# Mutating a nanobody against a CENP-V/GFA domain-containing protein

Target, a CENP-V/GFA domain-containing protein from Burkholderiales: MSGEAPSEEACAWQQGRCHCGAVRFEFVLASHKGVSCNCSYCVRKAALHHRVPAGNFRLLMGAEQLSSYRFGTMRARHFFCRTCGIHTHCHPRSAPGEVNVNLHCVDALQDVHIELSLHDGRGWAAVP

Starting nanobody (VHH): EVQLVESGGGLVQAGGSLRLSCVASGIILEDRQMAWYRQPPGNERDWVATIAGSTTNYADSVKGRFTVSRDNAKNTLYLQMNSLEPEDTATYYCWDMPDLIWGQGTLVTVSS

Computed backbone of the complex, before any changes:
């Protein structure tokens, strides 16, 4: 029962994957909320971010298939499958002990309503 | 430059124990998201355990037998492996999740 606040921290692990299936991960879904960011990189990757503590994220398969990208201050790390290009998660600059999971990688959420909010990231340094 | 060097592997009898070490340079391990993986002969690398801050997670196949920990003063990640089974035979790798850096691996062979 997702409406019972005290038990949300014990929620079951959810599975995510890239498109080709080479990268697979699990995370604890804290809520049905996602964040869209409008910075120069995020508008192009079209990810729906869900932030979790790093201990609530684990990469099950395909660690060798990941590539990363950094820009601007070089503090945030954006991870994607090198084969199919799908962004799976990032380590955000503002919270280095946390992971932003791309909810579009979660098959179980395809038909689930996700409450969307916008993060205004246009003040970050641009990539040349 | 980030480097990870594993050690502590070897030949051990079923039921025995080993402690693997992963010494890091170029990064500070404290609070960093790190993992142990293993690659059985002829197979893909499988996730074994993750540590992030004080939180640890384990694959079902090793839960209760393996413990991941770190010593911040030595900048070293450990994997304590108890009650070893022949199915645990593999090359064990530590992995730095933020920078996607692998160690060279250390071979563990569990004989029956």
């Amino acid at each position: 029962m997702s409406g019972e606040a005290p038990s949300e921290e014990a929620c079951a692990w959810q599975q995510g994957r890239c498109h080709c299936g080479a990268v697979r991960f699990e995370f604890v879904l804290a809520s049905h909320k996602g964040v869209s960011c409008n910075c120069s990189y995020c508008v192009r990757k079209a990810a729906l971010h869900h932030r979790v503590p790093a201990g609530n994220f684990r990469l099950l398969m395909g660690a060798e298939q990941l590539s990363s990208y950094r820009f601007g201050t070089m503090r945030a790390r954006h991870f994607f499958c090198r084969t199919c290009g799908i962004h799976t998660h990032c380590h955000p600059r503002s919270a280095p002990g946390e992971v932003n999971v791309n909810l579009h990688c979660v098959d179980a959420l395809q038909d689930v309503h996700i409450e969307l909010s916008l993060h205004d990231g246009r003040g970050w340094a641009a990539v040349p | 430059e980030v480097q990870l060097v594993e050690s502590g592997g070897g030949l051990v009898q079923a039921g025995g124990s080993l402690r693997l070490s992963c010494v890091a340079s170029g990064i500070i391990l404290e609070d960093r998201q790190m993992a142990w993986y293993r690659q059985p002969p002829g197979n893909e690398r499988d996730w074994v355990a993750t540590i992030a801050g004080s939180t640890t997670n384990y694959a079902d196949s090793v839960k209760g037998r393996f413990t991941v920990s770190r010593d911040n003063a030595k900048n070293t990640l450990y994997l304590q492996m108890n009650s070893l089974e022949p199915e645990d035979t593999a090359t064990y790798y530590c992995w730095d999740m933020p920078d996607l850096i692998w160690g060279q691996g250390t071979l563990v062979t569990v004989s029956s």

The site on the target centers on a strand running from Phe57 to Met61 and a helical turn at Ala63 and Glu64. It also takes in Trp13, Leu66, Arg77, Phe79 and His91, and loops at Ala54–Gly55 and Pro96–Gly97. The nanobody meets it with both CDRs and framework.

All structures and outcomes here are computed, and none has been confirmed by experiment. Numbering is sequential along each chain and follows no antibody scheme. Mutations are always in the nanobody, and each round is built on and compared with the best design so far.

## Round 1: tyrosine in place of Asn57

Asn57, in CDR2, rests against the target's Trp13 and hydrogen-bonds to its Gly55 backbone. With tyrosine here, the design ranks far lower and has no reliable binding pose. The ring may be too large for a spot so close to the target's main chain.

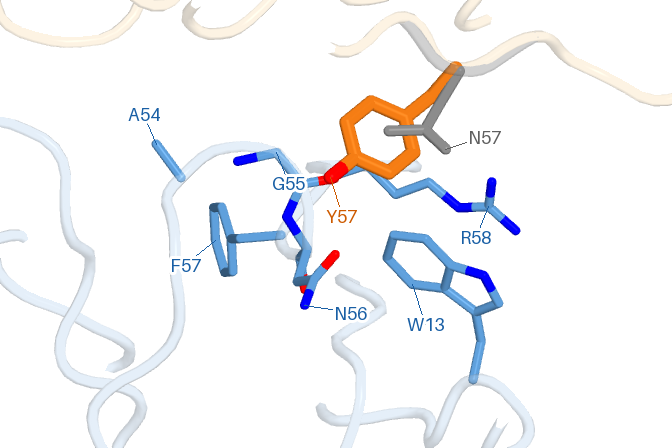
Tyrosine in place of Asn57, overlaid on the earlier pose near target Trp13 and Gly55, with the old side chain gray, the new one orange and target residues blue. The close-ups each come from a single predicted structure, whose polar contacts are dashed; only those that persist from model to model count as bonds in the text.

## Round 2: tyrosine in place of Leu100

Leu100, in CDR3, nestles against the target's Leu66, Ser67 and Phe79. The calculation strongly disfavors tyrosine and cannot place the nanobody with confidence. A patch that suits a branched aliphatic side chain may not accommodate a long, rigid ring.

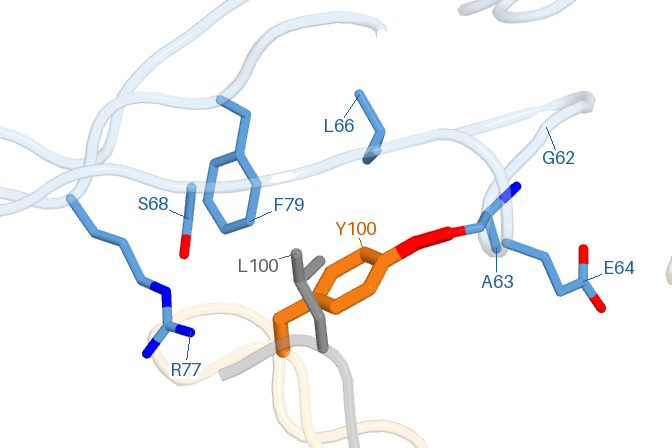
Tyrosine in place of Leu100, with target Leu66, Arg77 and Phe79.

## Round 3: valine in place of Trp95, threonine in place of Met97

In CDR3, Trp95 covers the target's Leu59, Ala63 and Leu66, while Met97 touches its Phe57. The double mutant ranks much lower, with an uncertain pose. Both replacements are smaller and probably leave hydrophobic surface uncovered, though their effects cannot be separated.

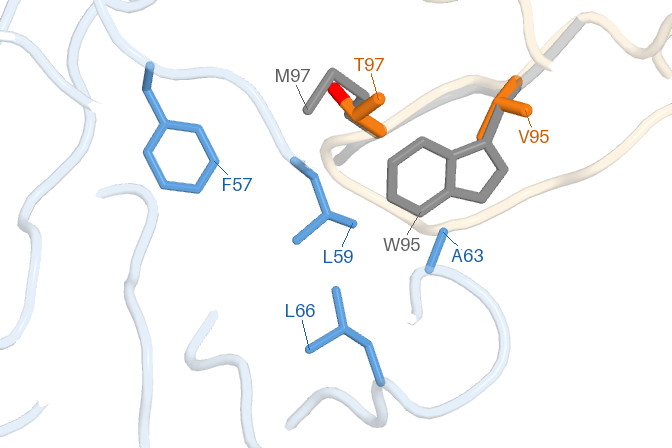
Valine in place of Trp95 and threonine in place of Met97, overlaid on the earlier pose near target Phe57, Leu59, Ala63 and Leu66.

## Round 4: phenylalanine in place of Leu100

This mutation puts a purely hydrophobic ring where leucine meets the target's Leu66, Ser67 and Phe79. It is heavily disfavored, and no dependable pose emerges. Since phenylalanine lacks tyrosine's hydroxyl, the likely problem for both is the ring's size or shape.

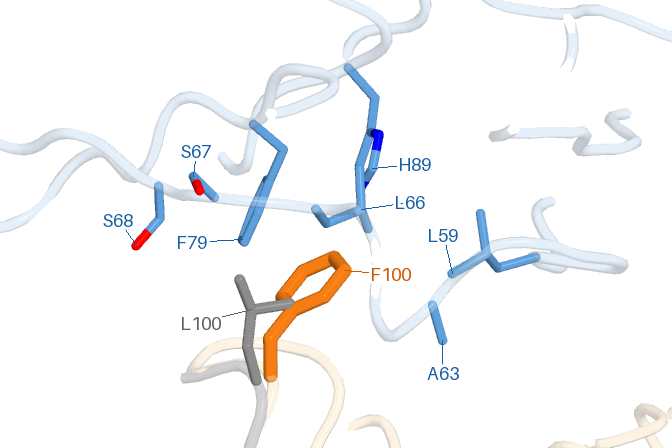
Phenylalanine in place of Leu100, overlaid on the earlier pose near target Leu66, Ser67 and Phe79.

## Round 5: lysine in place of Asn57

A long, positive side chain replaces the amide that contacts the target's Trp13 and Gly55. The design ranks far lower, and its placement is unreliable. Length may again be the trouble, perhaps compounded by repulsion from the target's nearby Arg58.

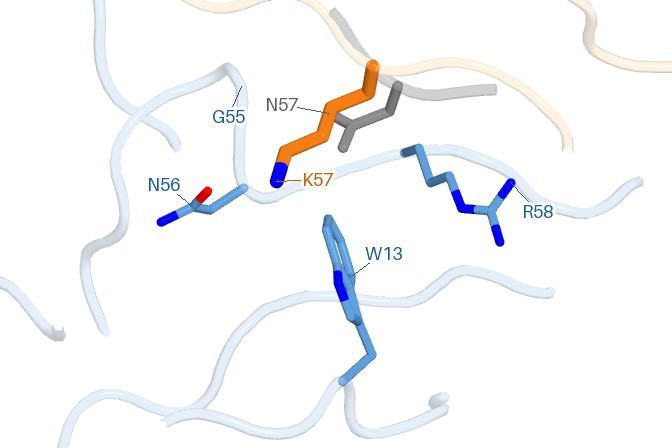
Lysine in place of Asn57, with target Trp13, Gly55 and Arg58.

## Round 6: asparagine in place of both Tyr58 and Pro98

Tyr58, in CDR2, only grazes the target's Arg58. Pro98, in CDR3, lies against the target's Arg77 and His91, and its backbone hydrogen-bonds to Arg77. The calculation disfavors the pair.

Asn58 gains a backbone hydrogen bond to Arg58, and Asn98 keeps the Arg77 interactions but loses His91. The nanobody's Arg45 also stops packing against target Glu64. Losing proline's packing and rigidity could explain the drop, but neither mutation is tested alone.

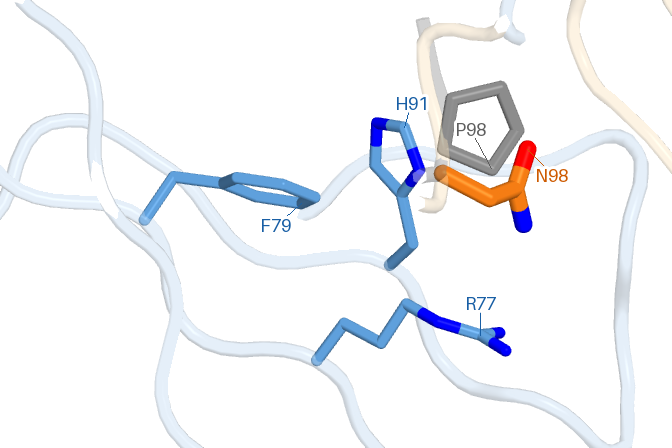
Asparagine in place of Pro98, with target Arg77, Phe79 and His91.

## Round 7: phenylalanine in place of Ala52, aspartate in place of Asn57

Ala52, in CDR2, touches the target's Ala54, and Asn57 contacts its Trp13 and Gly55. This combination ranks far higher and becomes the best design so far.

Phe52 keeps Ala54 and reaches target Gly97, while Asp57 trades the asparagine's contacts for a salt bridge with target Arg58. The nanobody's Trp47 gains a backbone-to-backbone hydrogen bond with target Leu60. That plausibly adds up to more than the costs: the nanobody's Lys63 now approaches the like-charged Arg58, Arg45 loses its salt bridge to target Glu64, and Thr55 and Met97 leave target Gly55 and Phe57, respectively. This round alone cannot divide the credit between the mutations.

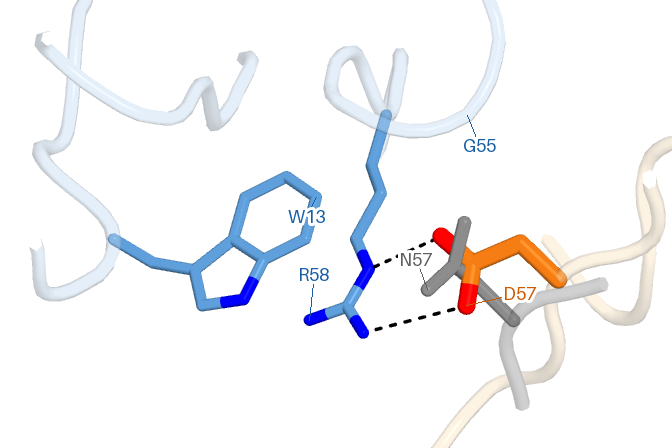
Aspartate in place of Asn57, with target Trp13, Gly55 and Arg58.

## Round 8: leucine in place of Tyr58

The nanobody's Tyr58 makes only marginal contact with the target's Arg58. Leucine is favored by the calculation and is carried forward with Phe52 and Asp57. It hardly touches Arg58 either, so the contacts do not explain the gain.

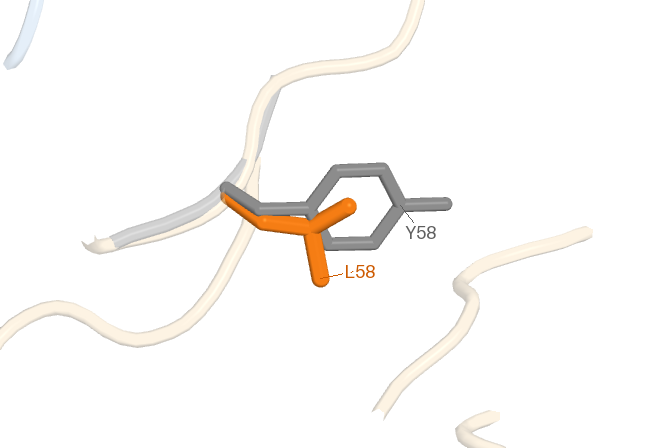
Leucine in place of Tyr58, with no target residue close enough to draw.

## Round 9: alanine in place of Phe52

In the best design so far, Phe52 spans the target's Ala54, Pro96 and Gly97. Restoring the original alanine ranks lower. Its methyl group only brushes Ala54, which suggests that the ring earns its place by reaching the Pro96–Gly97 loop. Glycine has no side chain, so a flat ring can lie close against it.

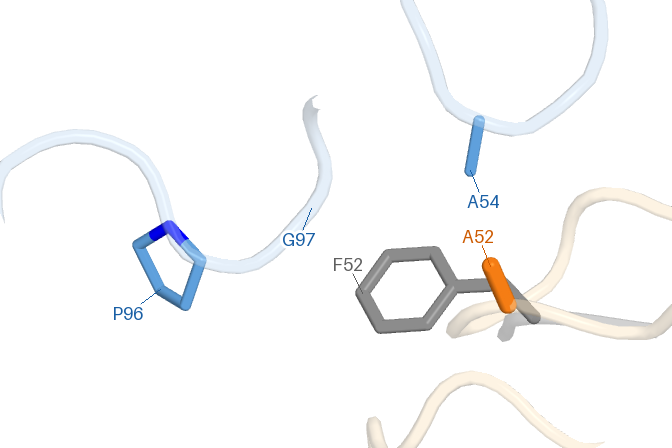
Alanine in place of Phe52, with target Ala54, Pro96 and Gly97.

## Round 10: isoleucine in place of Gln33

Gln33, in CDR1, touches the target's Ala54 and at this stage hydrogen-bonds to its Pro96 backbone. Isoleucine ranks higher and joins the best design so far.

Ile33 gives up the hydrogen bond but packs against target Ala54, His91 and Gly97. Nearby, the nanobody's Met97 regains target Phe57, and Pro98 regains target His91. A snug hydrophobic fit seems to be worth more here than the polar contact.

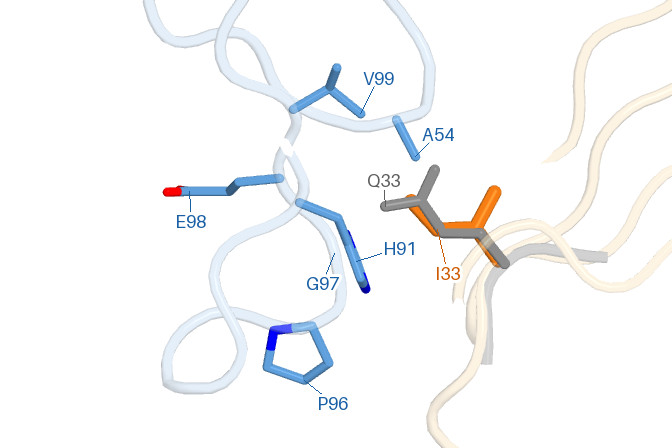
Isoleucine in place of Gln33, with target Ala54, His91, Pro96 and Gly97.

## Round 11: glutamate in place of Asp57

Asp57 forms the salt bridge with the target's Arg58, and glutamate offers the same charge on a chain one methylene longer. The calculation strongly disfavors it, leaving the pose in doubt. Charge alone appears insufficient: like tyrosine and lysine, glutamate may simply be too long.

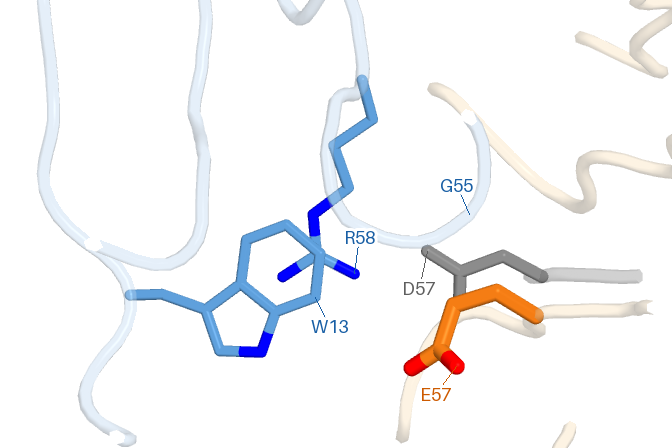
Glutamate in place of Asp57, with target Trp13, Gly55 and Arg58.

## Round 12: serine in place of Asp57

Here a small, neutral side chain replaces the acidic partner of the target's Arg58. The design ranks lower. Ser57 has no salt bridge and just skims target Gly55. The drop is milder than with glutamate, consistent with a position that tolerates short residues and rewards a short acid.

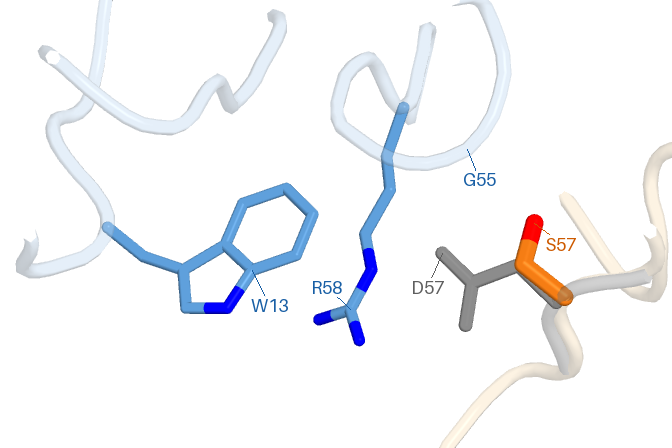
Serine in place of Asp57, with target Trp13, Gly55 and Arg58.

## Round 13: tryptophan in place of Asp99

Asp99, in CDR3, makes a salt bridge with the target's Arg77. Tryptophan ranks much lower and yields no trustworthy pose. It removes the negative charge and adds considerable bulk, and either could be responsible.

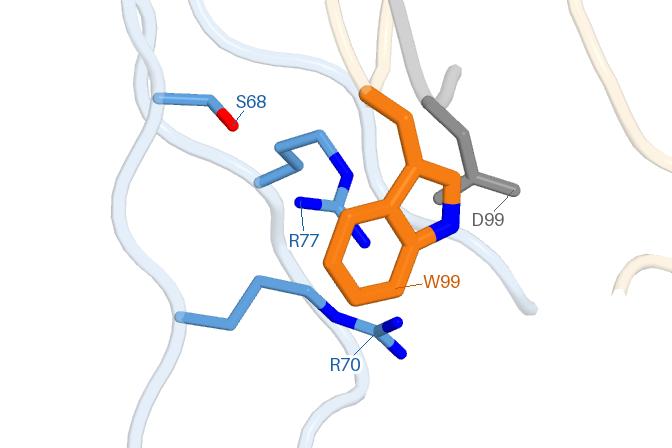
Tryptophan in place of Asp99, with target Ser68, Arg70 and Arg77.

## Round 14: tyrosine in place of Asp57

Tyrosine now replaces the aspartate paired with the target's Arg58. It is strongly disfavored by the calculation.

Tyr57 rests on target Gly55, and the salt bridge is gone. The nanobody's framework loses packing too: Tyr37 with target Ala63, Arg45 with target Glu64, and Trp47 with target Leu59. Those distant losses suggest that the ring shifts the whole nanobody.

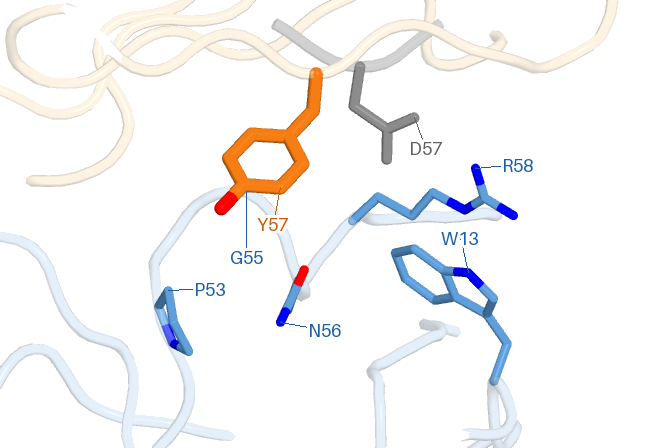
Tyrosine in place of Asp57, with target Trp13, Gly55 and Arg58.

## Round 15: leucine in place of Ile33, glycine in place of Phe52

Ile33 contacts the target's Ala54, His91 and Gly97, with Phe52 alongside on its Pro96 and Gly97. Together the mutations rank far lower.

Leu33 keeps Ala54 and His91 but misses Gly97, and Gly52 scarcely reaches Ala54. The nanobody's Glu44 loses target Met61, while Trp47 loses its packing on target Leu59 and its backbone hydrogen bond to target Leu60. Uncovering the Pro96–Gly97 loop is a plausible cause, in line with round 9, but leucine's own effect remains unknown.

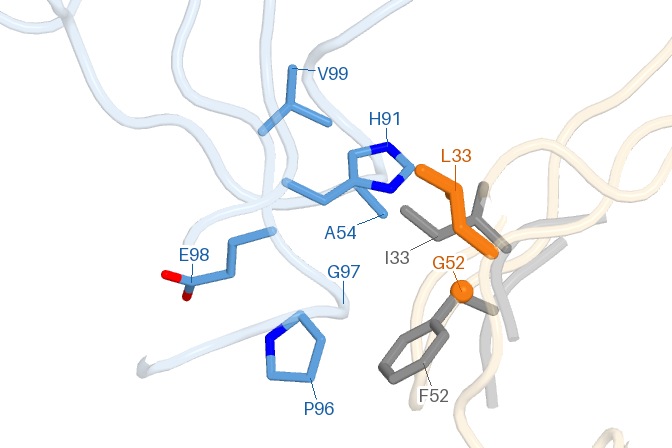
Leucine in place of Ile33 and glycine in place of Phe52, with target Ala54, His91, Pro96 and Gly97.

## Round 16: asparagine in place of Asp99

Asparagine is a neutral near-match in size for the aspartate that pairs with the target's Arg77. The calculation heavily disfavors it and finds no convincing pose. With bulk ruled out, lost charge is the simplest explanation for both this result and the tryptophan one.

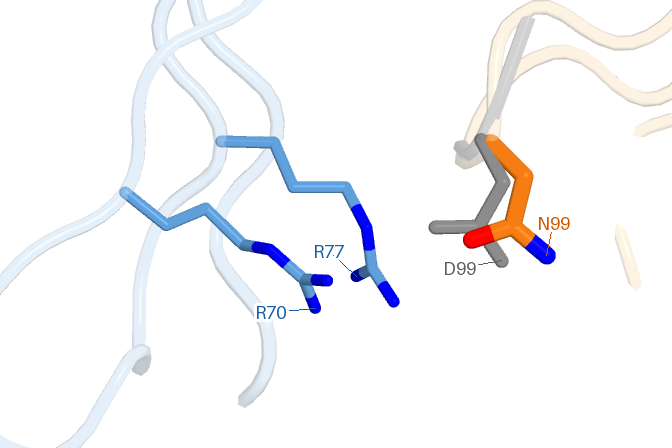
Asparagine in place of Asp99, overlaid on the earlier pose near target Arg70 and Arg77.

## Round 17: threonine in place of Ile33

Threonine shares the beta branch of the isoleucine that sits against the target's Ala54, His91 and Gly97, but is smaller and more polar. It ranks lower.

Thr33 only grazes Ala54 and Gly97. Its nanobody neighbors adjust: Phe52 picks up Ala54, and Met97 takes over His91 from Pro98. Branching alone apparently cannot replace isoleucine's hydrophobic volume.

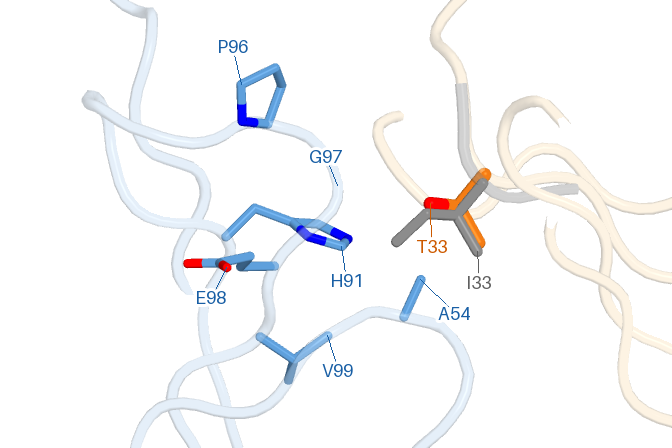
Threonine in place of Ile33, with target Ala54, His91 and Gly97.

## Round 18: tryptophan in place of Met97

The nanobody's Met97 now reaches the target's Phe57 and Val99. Tryptophan is disfavored by a wide margin, and the pose becomes uncertain. A rigid indole probably cannot fit where slim, flexible methionine does.

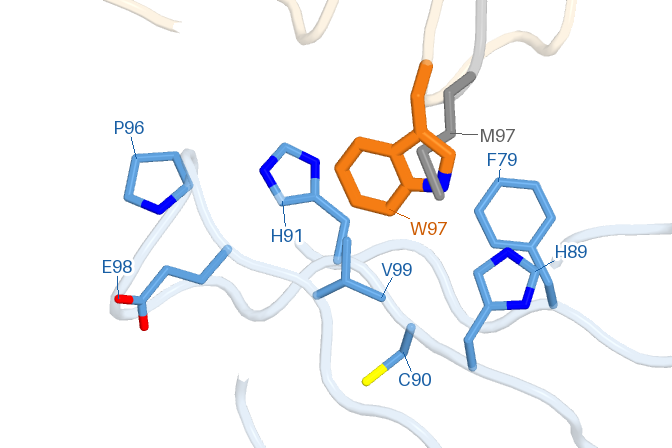
Tryptophan in place of Met97, with target Phe79, His91 and Val99.

## Round 19: tyrosine in place of Leu100

The mutation from round 2 returns in the updated design, where Leu100 still meets the target's Leu66, Ser67 and Phe79. Again it ranks far lower, without a credible pose. The changes in CDR1 and CDR2 do not seem to make this patch any more accepting of a ring.

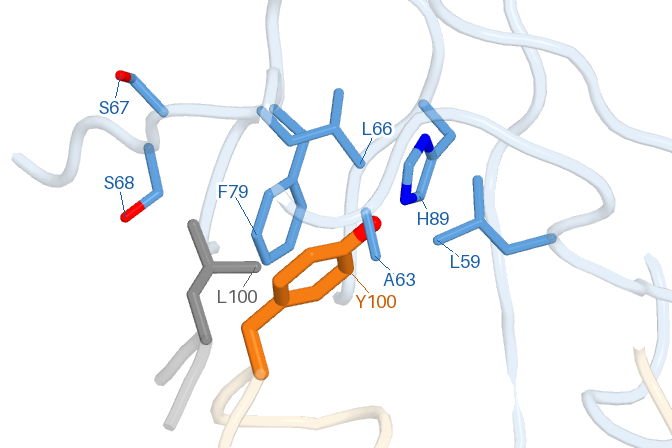
Tyrosine in place of Leu100, with target Leu66, Ser67 and Phe79.

## The overall best design

The best design comes from round 10 and carries Ile33, Phe52, Asp57 and Leu58. It ranks far higher than the start, and its interface is predicted with confidence.

Final sequence: EVQLVESGGGLVQAGGSLRLSCVASGIILEDRIMAWYRQPPGNERDWVATIFGSTTDLADSVKGRFTVSRDNAKNTLYLQMNSLEPEDTATYYCWDMPDLIWGQGTLVTVSS

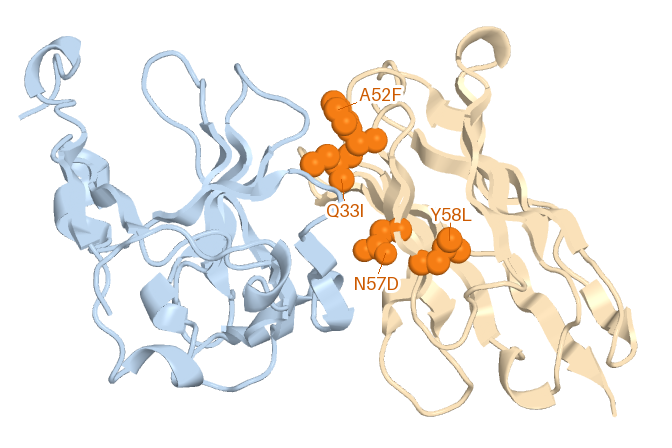
The whole final complex, with the target pale blue, the nanobody pale orange and side chains that differ from the start as orange spheres.

## What this target wants from a binder

The predictions favor a short acid opposite two of the target's arginines: Asp57 for Arg58 and Asp99 for Arg77. They also favor hydrophobic cover around the target's Ala54, His91, Pro96 and Gly97, supplied by isoleucine at nanobody position 33 and phenylalanine at 52. Leucine ranks above tyrosine at 58, for no evident reason.

In CDR3, the predictions support keeping flexible Met97 against target Phe57 and Val99, and aliphatic Leu100 against target Leu66 and Phe79. Trp95 and Pro98 also look worth keeping, although each is changed only as part of a pair. The framework's Tyr37, Glu44, Arg45, Trp47 and Trp102 line the target from Arg58 to Glu64 in the model, but their side-chain preferences are untested.

On these calculations, the things to avoid are long or bulky residues at nanobody position 57, loss of the negative charge at 57 or 99, smaller side chains at 33 or 52, tryptophan at 97, and aromatic rings at 100.